User: The target is maestro heat-like repeat-containing protein family member 7, from Galliformes.

Target sequence: MDAVLWYKKGNIKETVHSVLLPLLFHMSDETPSVAQASGEALVACAKFLKWKELKQRAREEYIAAIRRCLLHQDKRTVEGYLWQSLPYLKDSQTSIRCEAVTFISEPNPRVPLWALPWQQ

Starting nanobody, numbered sequentially along the chain: QVQLVESGGGLVQSGDSLRLSCTASGRSIIDMTMGWYRQAPGKRRELVADITPFGNTDYADSVKGRFTISRDNTKDTVYLQMNSLKPEDTAVYYCNALVYFSDEDYWGKGTQVTVSS

Folding the sequences together gives this model.
């Protein structure tokens, strides 16, 4: 147990990075309490990561700016977000499907991977 | 945890072909970028080829047109088809797996490829 717990603590930063995209999408959840909780969780995640710009945009609830923060990361990280976003294209909620389409289609400084797979 | 086991290395002649395999256990490779690196004696480990979960491939310039990376997610296996081998391709070849958002990759123990003149 202790060795397993120690190992899982070493992956906490990875876990926090992996939930940023789902939290962003659920800020548009049709259930207001879920949308609010998602925004609050995103602020907490940004604080943990010491990511000042993301924290500020999440506090402002400025969804488009949060999306741009995520899309302006390095190529490998943006690939991860794009991979995570694909199942949301079939989400039961229209608002979340729209956010997923917007995320995948948004121009970014590295050009979306779905259009140019060799981009950095 | 992911364990990577390479196979298919050996001693061959210049101009020959070899196919390396790397099988993962512990979890599916469907969401991993799988890759091959090589290290010759006295040299730094270098990327040979990788393939993303989306199927996008990248190759070192020295192997383009000769090597082909592929993946079979149903077998949790990645392959490196090496054609027109040259003595310069002699190295230990390592399988690598990278999960999105991870700070650490997983490495196999390597398989020796030796290409004689």
């Amino acid at each position: 147990m202790d060795a397993v717990l120690w190992y899982k603590k070493g992956n906490i930063k990875e876990t926090v990075h992996s939930v940023l995209l789902p939290l962003l999408f659920h800020m548009s959840d049709e259930t207001p309490s879920v949308a609010q909780a998602s925004g609050e969780a995103l602020v907490a995640c940004a604080k943990f990561l010491k990511w000042k710009e993301l924290k500020q945009r999440a506090r402002e609830e400025y969804i488009a700016a949060i999306r741009r923060c995520l899309l302006h990361q390095d190529k490998r990280t943006v690939e991860g977000y794009l991979w995570q976003s694909l199942p949301y294209l079939k989400d039961s909620q229209t608002s979340i499907r729209c956010e997923a389409v917007t995320f995948i289609s948004e121009p970014n400084p590295r050009v979306p991977l779905w259009a140019l797979p060799w981009q950095q | 945890q992911v364990q990577l086991v390479e196979s298919g290395g050996g001693l061959v002649q210049s101009g020959d072909s070899l196919r390396l395999s790397c099988t993962a256990s512990g979890r599916s490779i469907i969401d991993m970028t799988m890759g091959w690196y090589r290290q010759a004696p006295g040299k730094r480990r270098e990327l040979v080829a990788d393939i993303t979960p989306f199927g996008n491939t990248d190759y070192a310039d020295s192997v383009k047109g000769r090597f082909t990376i592929s993946r079979d997610n149903t077998k949790d296996t990645v392959y490196l088809q090496m054609n027109s081998l040259k003595p310069e391709d002699t190295a230990v070849y390592y399988c690598n797996a990278l999960v999105y958002f991870s700070d650490e990759d997983y490495w196999g123990k390597g398989t020796q490829v030796t290409v004689s003149s």

Reply: All structures and effects on binding here come from a prediction model, so they are plausible guesses rather than measurements.

User: What happens with Y100L, F101V and D103N together in the binder's CDR3?

Reply: Predicted binding is greatly reduced. In the starting design, binder Y100 lies against target R76, E79, G80 and W83 and hydrogen-bonds to E79, while binder F101 rests on target H17, S18, G80, Y81 and Q84. Binder D103 has no consistent contact. The mutant cannot be placed reliably on the target. Losing both aromatic rings is the likely cause, though the three mutations are not separated. The starting design remains the baseline.

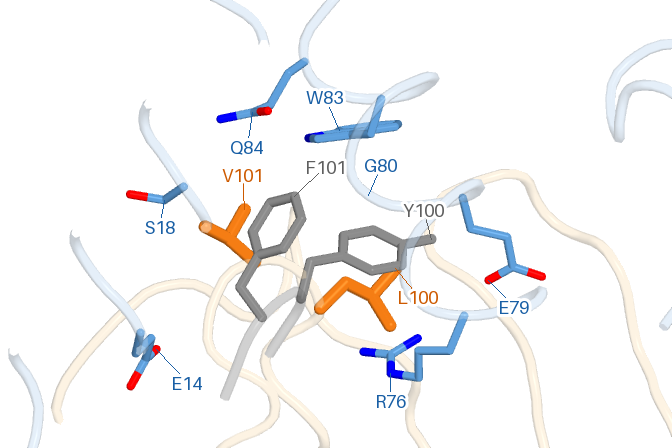
F101V and Y100L are overlaid on the baseline pose near target S18, R76, E79, W83 and Q84, with old side chains gray, new ones orange and target residues blue. Here and below, any dashes link polar atoms that lie close in one sampled model; a bond that most other predictions lack is treated as absent in the text.

User: What about Y100G alone?

Reply: This mutant is predicted to bind much more weakly and is dropped. No dependable pose emerges. Glycine removes both the ring that covers the target helix from R76 to W83 and the hydrogen bond to E79. It may also loosen CDR3.

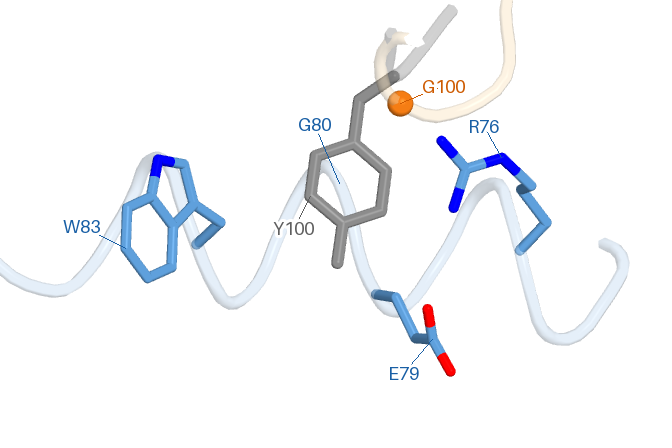
Y100G is overlaid on the baseline pose beside target R76, E79, G80 and W83.

User: And T52S and F54L in CDR2, with V99R in CDR3?

Reply: Predicted affinity increases, and all three enter the baseline. Binder T52 only grazes target E79, whereas S52 hydrogen-bonds to it, as binder N56 now does too. Binder F54 lies on target L82, W83 and L86, while the smaller L54 sits against E79 and W83. Binder V99 just brushes target R76, but R99 makes a backbone hydrogen bond to it and a salt bridge with target E14. The added polar pairings plausibly help, though no single mutation can take the credit.

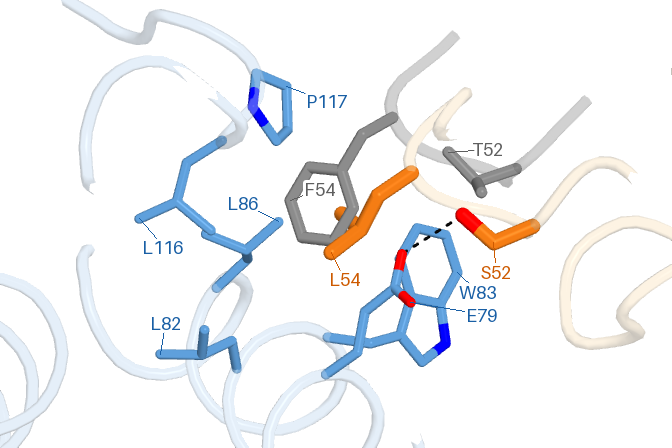
F54L and T52S are shown with target E79, L82, W83 and L86.

User: How does S52Q fare on that baseline?

Reply: It underperforms badly in silico, so S52 stays. Glutamine still hydrogen-bonds to target E79 and also presses against it, but E79 loses its packing with binder L54 and its hydrogen bond with binder N56. The longer side chain seems to crowd out its neighbours.

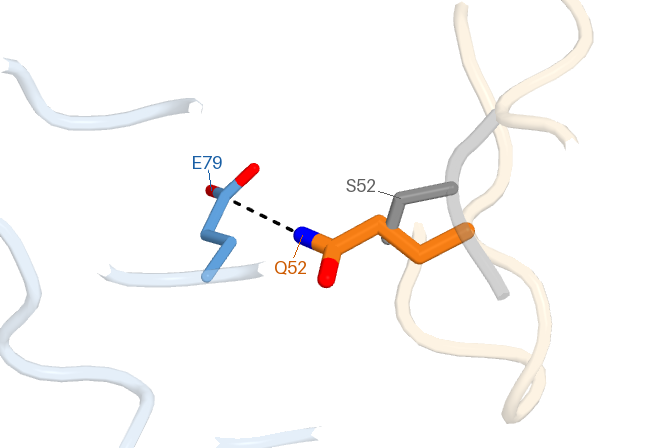
S52Q is shown beside target E79.

User: What does D105H in CDR3 do?

Reply: The mutant is predicted to bind more tightly and becomes the baseline. Neither aspartate nor histidine here contacts the target consistently. Elsewhere, binder D50 gains a salt bridge with target R76, and binder D58 with target K75 and R76, while binder L98 stops resting on R76. Removing a negative charge may shift how the loop or the whole nanobody sits, but the effect appears indirect and the contacts do not establish its cause.

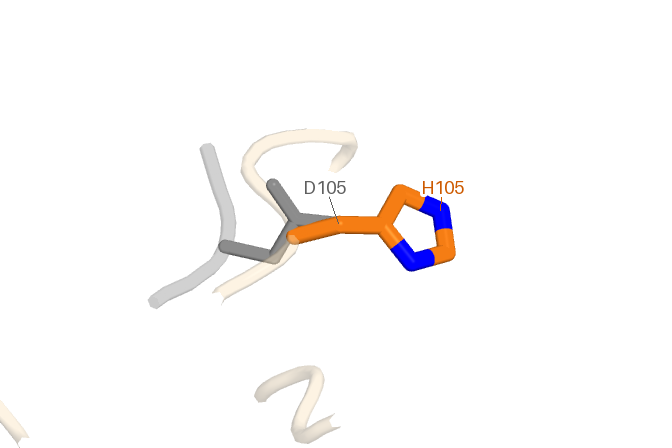
D105H is shown with no target residue near enough to draw.

User: And N56S in CDR2?

Reply: Predicted binding is essentially unchanged, and the baseline keeps N56. The asparagine hydrogen-bonds to target E79 and lies against E79 and A115, whereas serine hardly reaches E79. Binder D58 also loses its salt bridges, while binder L98 returns to target R76. The lost contacts apparently add little or are compensated.

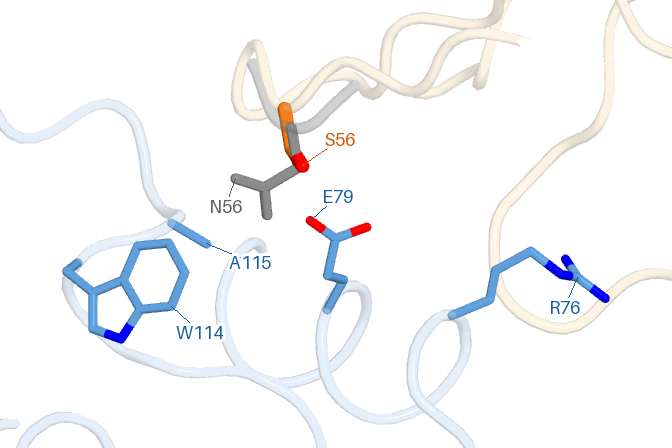
N56S is shown with target R76, E79, W114 and A115.

User: What comes of F101D in CDR3?

Reply: Predicted affinity decreases sharply, so F101 is retained. Its ring fits among target H17, S18, T77, G80, Y81 and Q84, spanning two helical stretches, and with aspartate there is no reliable pose. Target G80, having no side chain, probably leaves room for a ring, which a short, charged group would fill poorly and at the cost of shedding water.

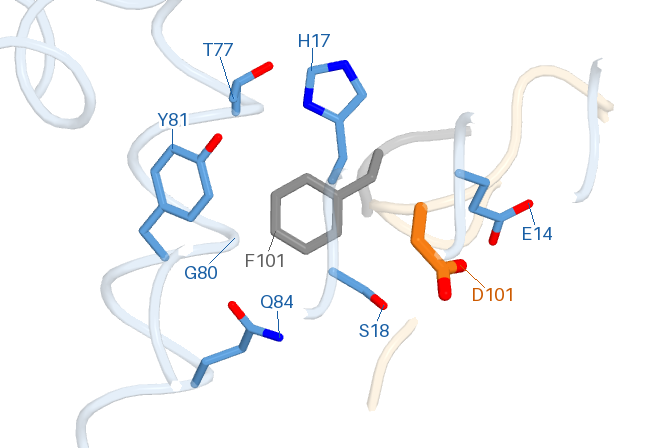
F101D is overlaid on the baseline pose among target H17, S18, T77, G80, Y81 and Q84.

User: How about T33I in CDR1?

Reply: It outperforms the baseline in silico and is carried forward. Binder T33 by now only skims target R76, whereas isoleucine packs against it, and binder N56 gains a backbone hydrogen bond to the same arginine. Arginine has a hydrocarbon stem below its charged tip, which a larger, nonpolar neighbour may cover better.

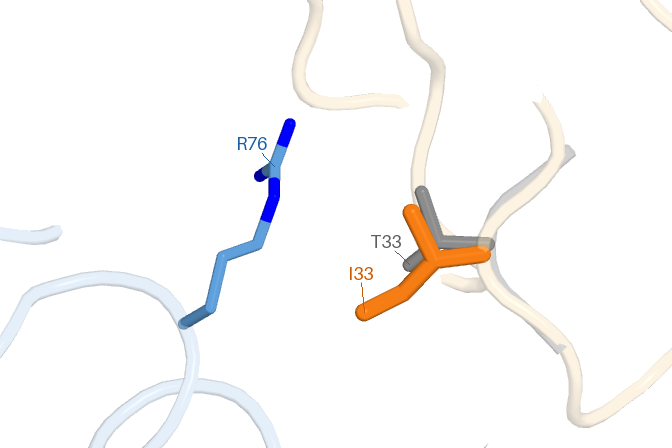
T33I is shown beside target R76.

User: And I30N, in the same loop?

Reply: Predicted affinity stays about level, so I30 remains. Both isoleucine and asparagine make only glancing contact with target W83, suggesting a rim position that tolerates a polar side chain.

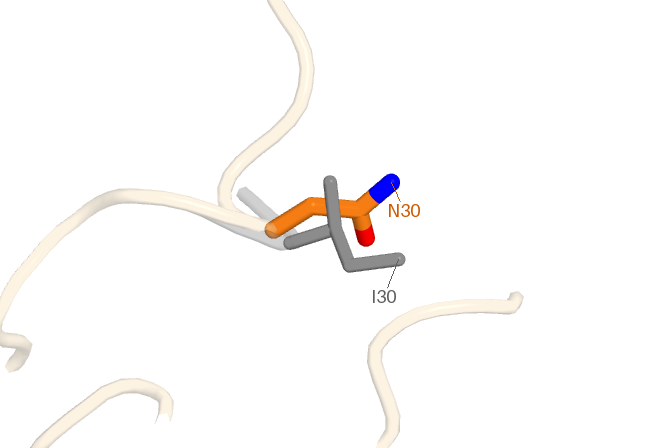
I30N is shown without target residues, as none is close enough to draw.

User: What if D50E and L54W in CDR2 are combined with Y100K?

Reply: Predicted binding is much reduced, and none is kept. In the baseline, binder D50 pairs with target R76, binder L54 meets target E79 and W83, and binder Y100 covers all of these plus G80. The mutant has no trustworthy placement. Lysine removes a ring and puts positive charge near target R76, and tryptophan may be too bulky, but their effects cannot be untangled from each other or from D50E.

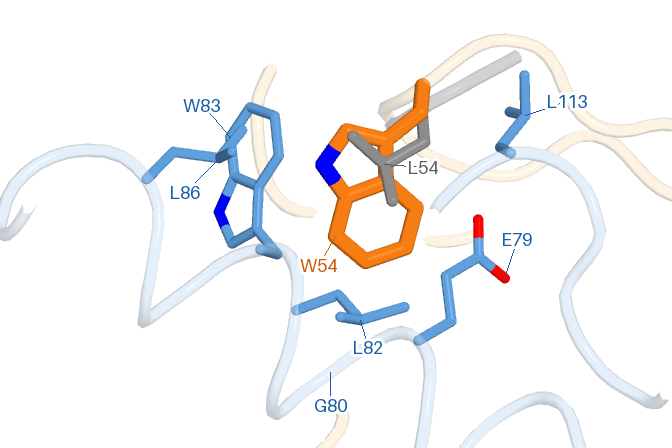
L54W is overlaid on the baseline pose near target E79, L82, W83 and L86.

User: What about I30A and D31E in CDR1, with S52A?

Reply: This combination is predicted to bind more weakly, so the baseline stands. Binder A30 still only brushes target W83, and binder E31 leans on it as D31 does. The clearer change is at binder position 52, where alanine lacks the hydroxyl that bonds to target E79. Binder L54 and N56 stop packing against E79, with L54 picking up target L116, and N56 loses its backbone bond to target R76. The serine may organize CDR2, although this mutant does not isolate it.

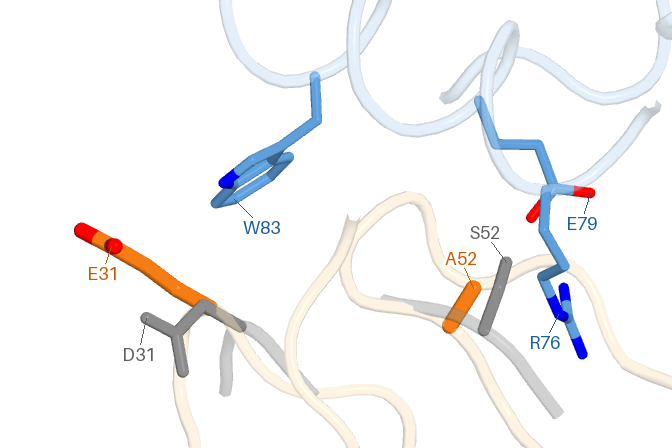
S52A and D31E are shown with target R76, E79 and W83.

User: How does R99H in CDR3 compare?

Reply: Predicted affinity decreases, and R99 stays. Arginine forms a salt bridge with target E14, which the shorter, mostly neutral histidine scarcely reaches. The backbone bond from binder N56 to target R76 also goes. Length and positive charge both seem useful here.

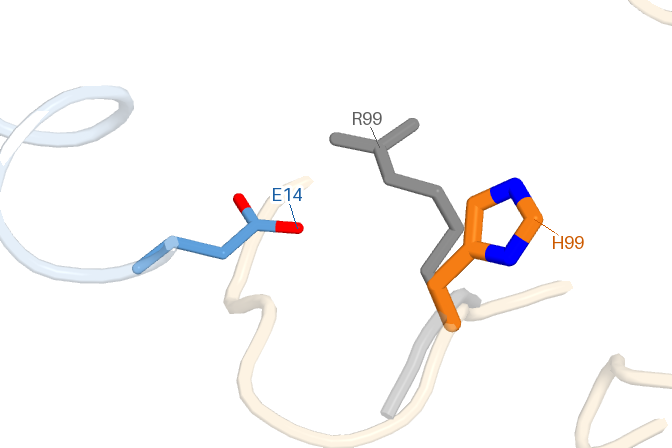
R99H is shown beside target E14.

User: And L54Q in CDR2?

Reply: It underperforms by a wide margin in silico and is set aside. Glutamine keeps leucine's contact with target W83 but not with E79. Binder D31 and P53 also come away from W83, and binder S52 loses its hydrogen bond to E79. A nonpolar side chain here may help seat the surrounding residues.

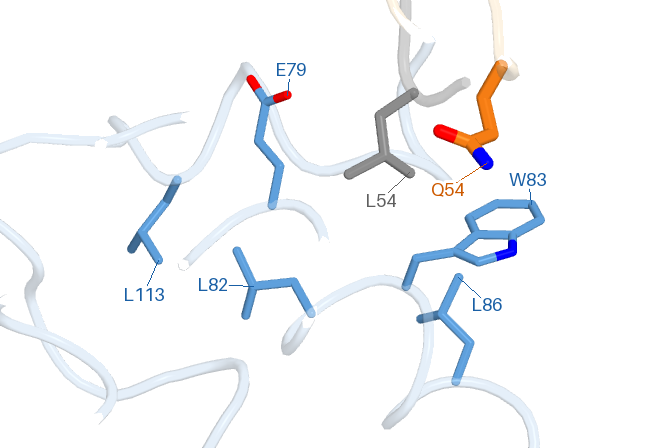
L54Q is shown with target E79, L82, W83 and L86.

User: What do D50E, P53G and Y100F do together?

Reply: The mutant is predicted to bind far more weakly, leaving the baseline as it is. Binder E50 preserves the salt bridge with target R76, but binder G53 gives up most of proline's contact with target W83. Binder F100 stays on target E79, G80 and W83 while leaving R76. Binder N56 loses its backbone bond and D58 its salt bridges, though L98 regains target R76. A more flexible CDR2 or the missing tyrosine hydroxyl could each contribute.

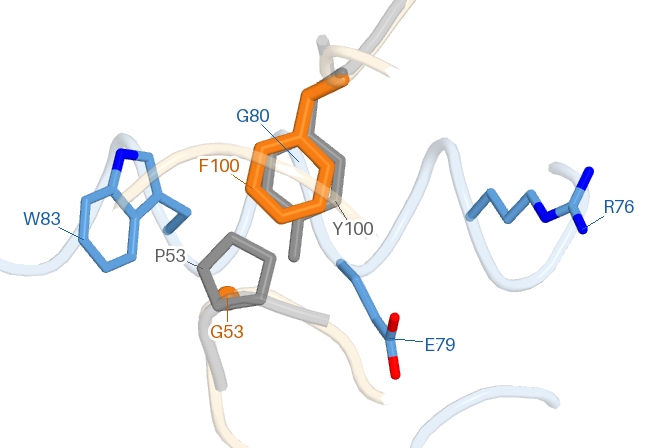
Y100F and P53G are shown with target R76, E79, G80 and W83.

User: And D31F and I33W in CDR1, with N56Y in CDR2?

Reply: Predicted binding is strongly reduced, and these are not adopted. Binder F31 still meets target W83, and binder W33 reaches target K75 as well as R76. Binder Y56 trades asparagine's hydrogen bonds to target R76 and E79 for one to the backbone of target P112, and lies against E79, V111 and A115.

Binder L54 and S102 gain backbone bonds to target E79 and R76 respectively, and binder L98 touches R76 again. However, binder D50 and D58 lose their bridges to R76, and binder P53 leaves target W83. The bulky rings probably rearrange the interface in a way the new contacts cannot repay.

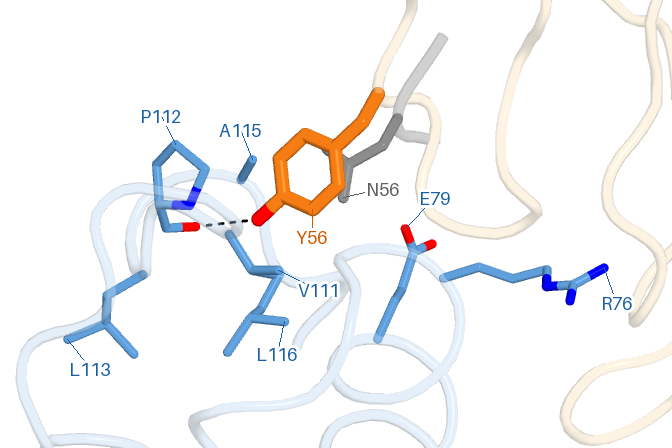
N56Y is shown with target R76, E79, V111, P112 and A115.

User: What happens with P53M in CDR2?

Reply: Predicted affinity falls steeply, so P53 stays. Methionine still rests on target W83, and binder I30 joins it, but binder D31 loses that contact. Binder Y100 exchanges target E79 for Q84, and binder N56 loses its backbone bond to target R76. Proline's compact, rigid ring may set a loop shape that a flexible chain cannot hold.

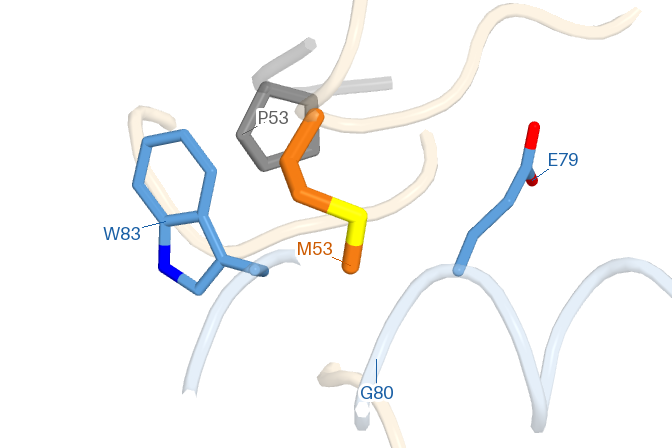
P53M is shown with target E79, G80 and W83.

User: How about D50N?

Reply: Predicted binding is about the same, and D50 is kept. Neutral asparagine only grazes target R76 where aspartate forms a salt bridge. Binder D58's bridges and N56's backbone bond disappear too. This suggests that these charge pairs are dispensable, and are a doubtful explanation for the gain from D105H.

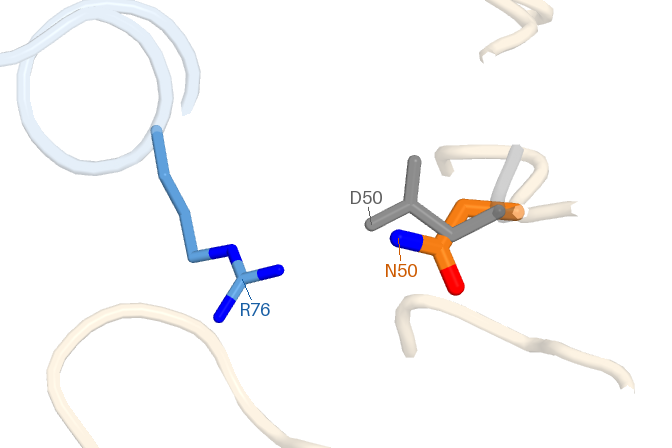
D50N is shown beside target R76.

User: And L54N?

Reply: This mutant is predicted to bind much more weakly, so L54 remains. Asparagine touches target W83 but not E79. Binder D31 slips off W83, while E79 loses its hydrogen bond from binder S52 and its packing with binder N56. Amides of two lengths give similar results, which points to polarity more than size.

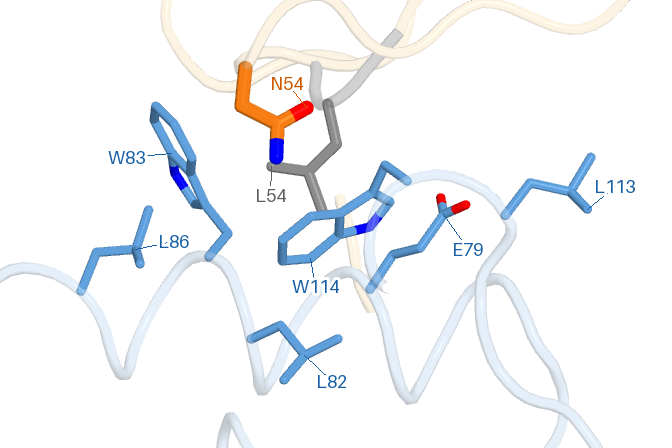
L54N is shown with target E79, L82, W83 and L86.

User: Which design is best overall?

Reply: The one carrying T33I, T52S, F54L, V99R and D105H. It is predicted to bind far more tightly than the starting nanobody, and its interface is modelled with confidence.

Its sequence is: QVQLVESGGGLVQSGDSLRLSCTASGRSIIDMIMGWYRQAPGKRRELVADISPLGNTDYADSVKGRFTISRDNTKDTVYLQMNSLKPEDTAVYYCNALRYFSDEHYWGKGTQVTVSS

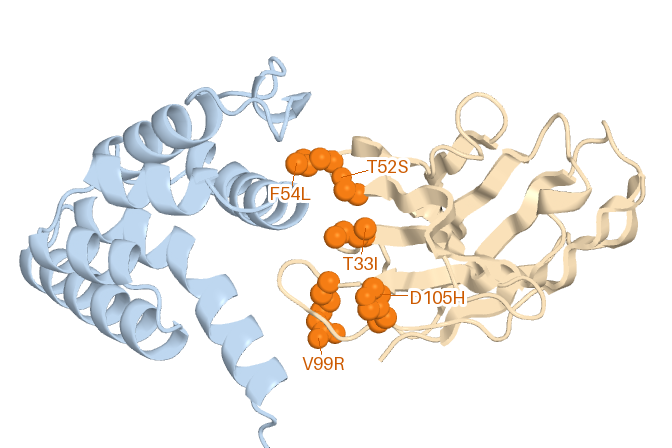
The whole complex is shown with the target pale blue, the binder pale orange and the side chains that differ from the start as orange spheres.

User: What does this target want from a binder?

Reply: The predictions favor aromatic rings at binder positions 100 and 101: tyrosine over target R76, E79, G80 and W83, and phenylalanine between target H17 and S18 and the helix around G80. Beside them, they favor a long, positive side chain at binder position 99 to reach target E14.

In the binder's other loops, they favor nonpolar I33 against target R76, rigid P53 and hydrophobic L54 against target W83, and a small hydrogen-bond donor, S52, at target E79. Histidine is preferred over aspartate at binder position 105, apparently indirectly. Binder positions 30, 50 and 56 each tolerate a modest polar replacement.

The changes to avoid, by these predictions, are removing either of those CDR3 rings, putting a polar amide at 54, lengthening 52, replacing the proline at 53, and adding several bulky aromatics to CDR1 and CDR2 at once.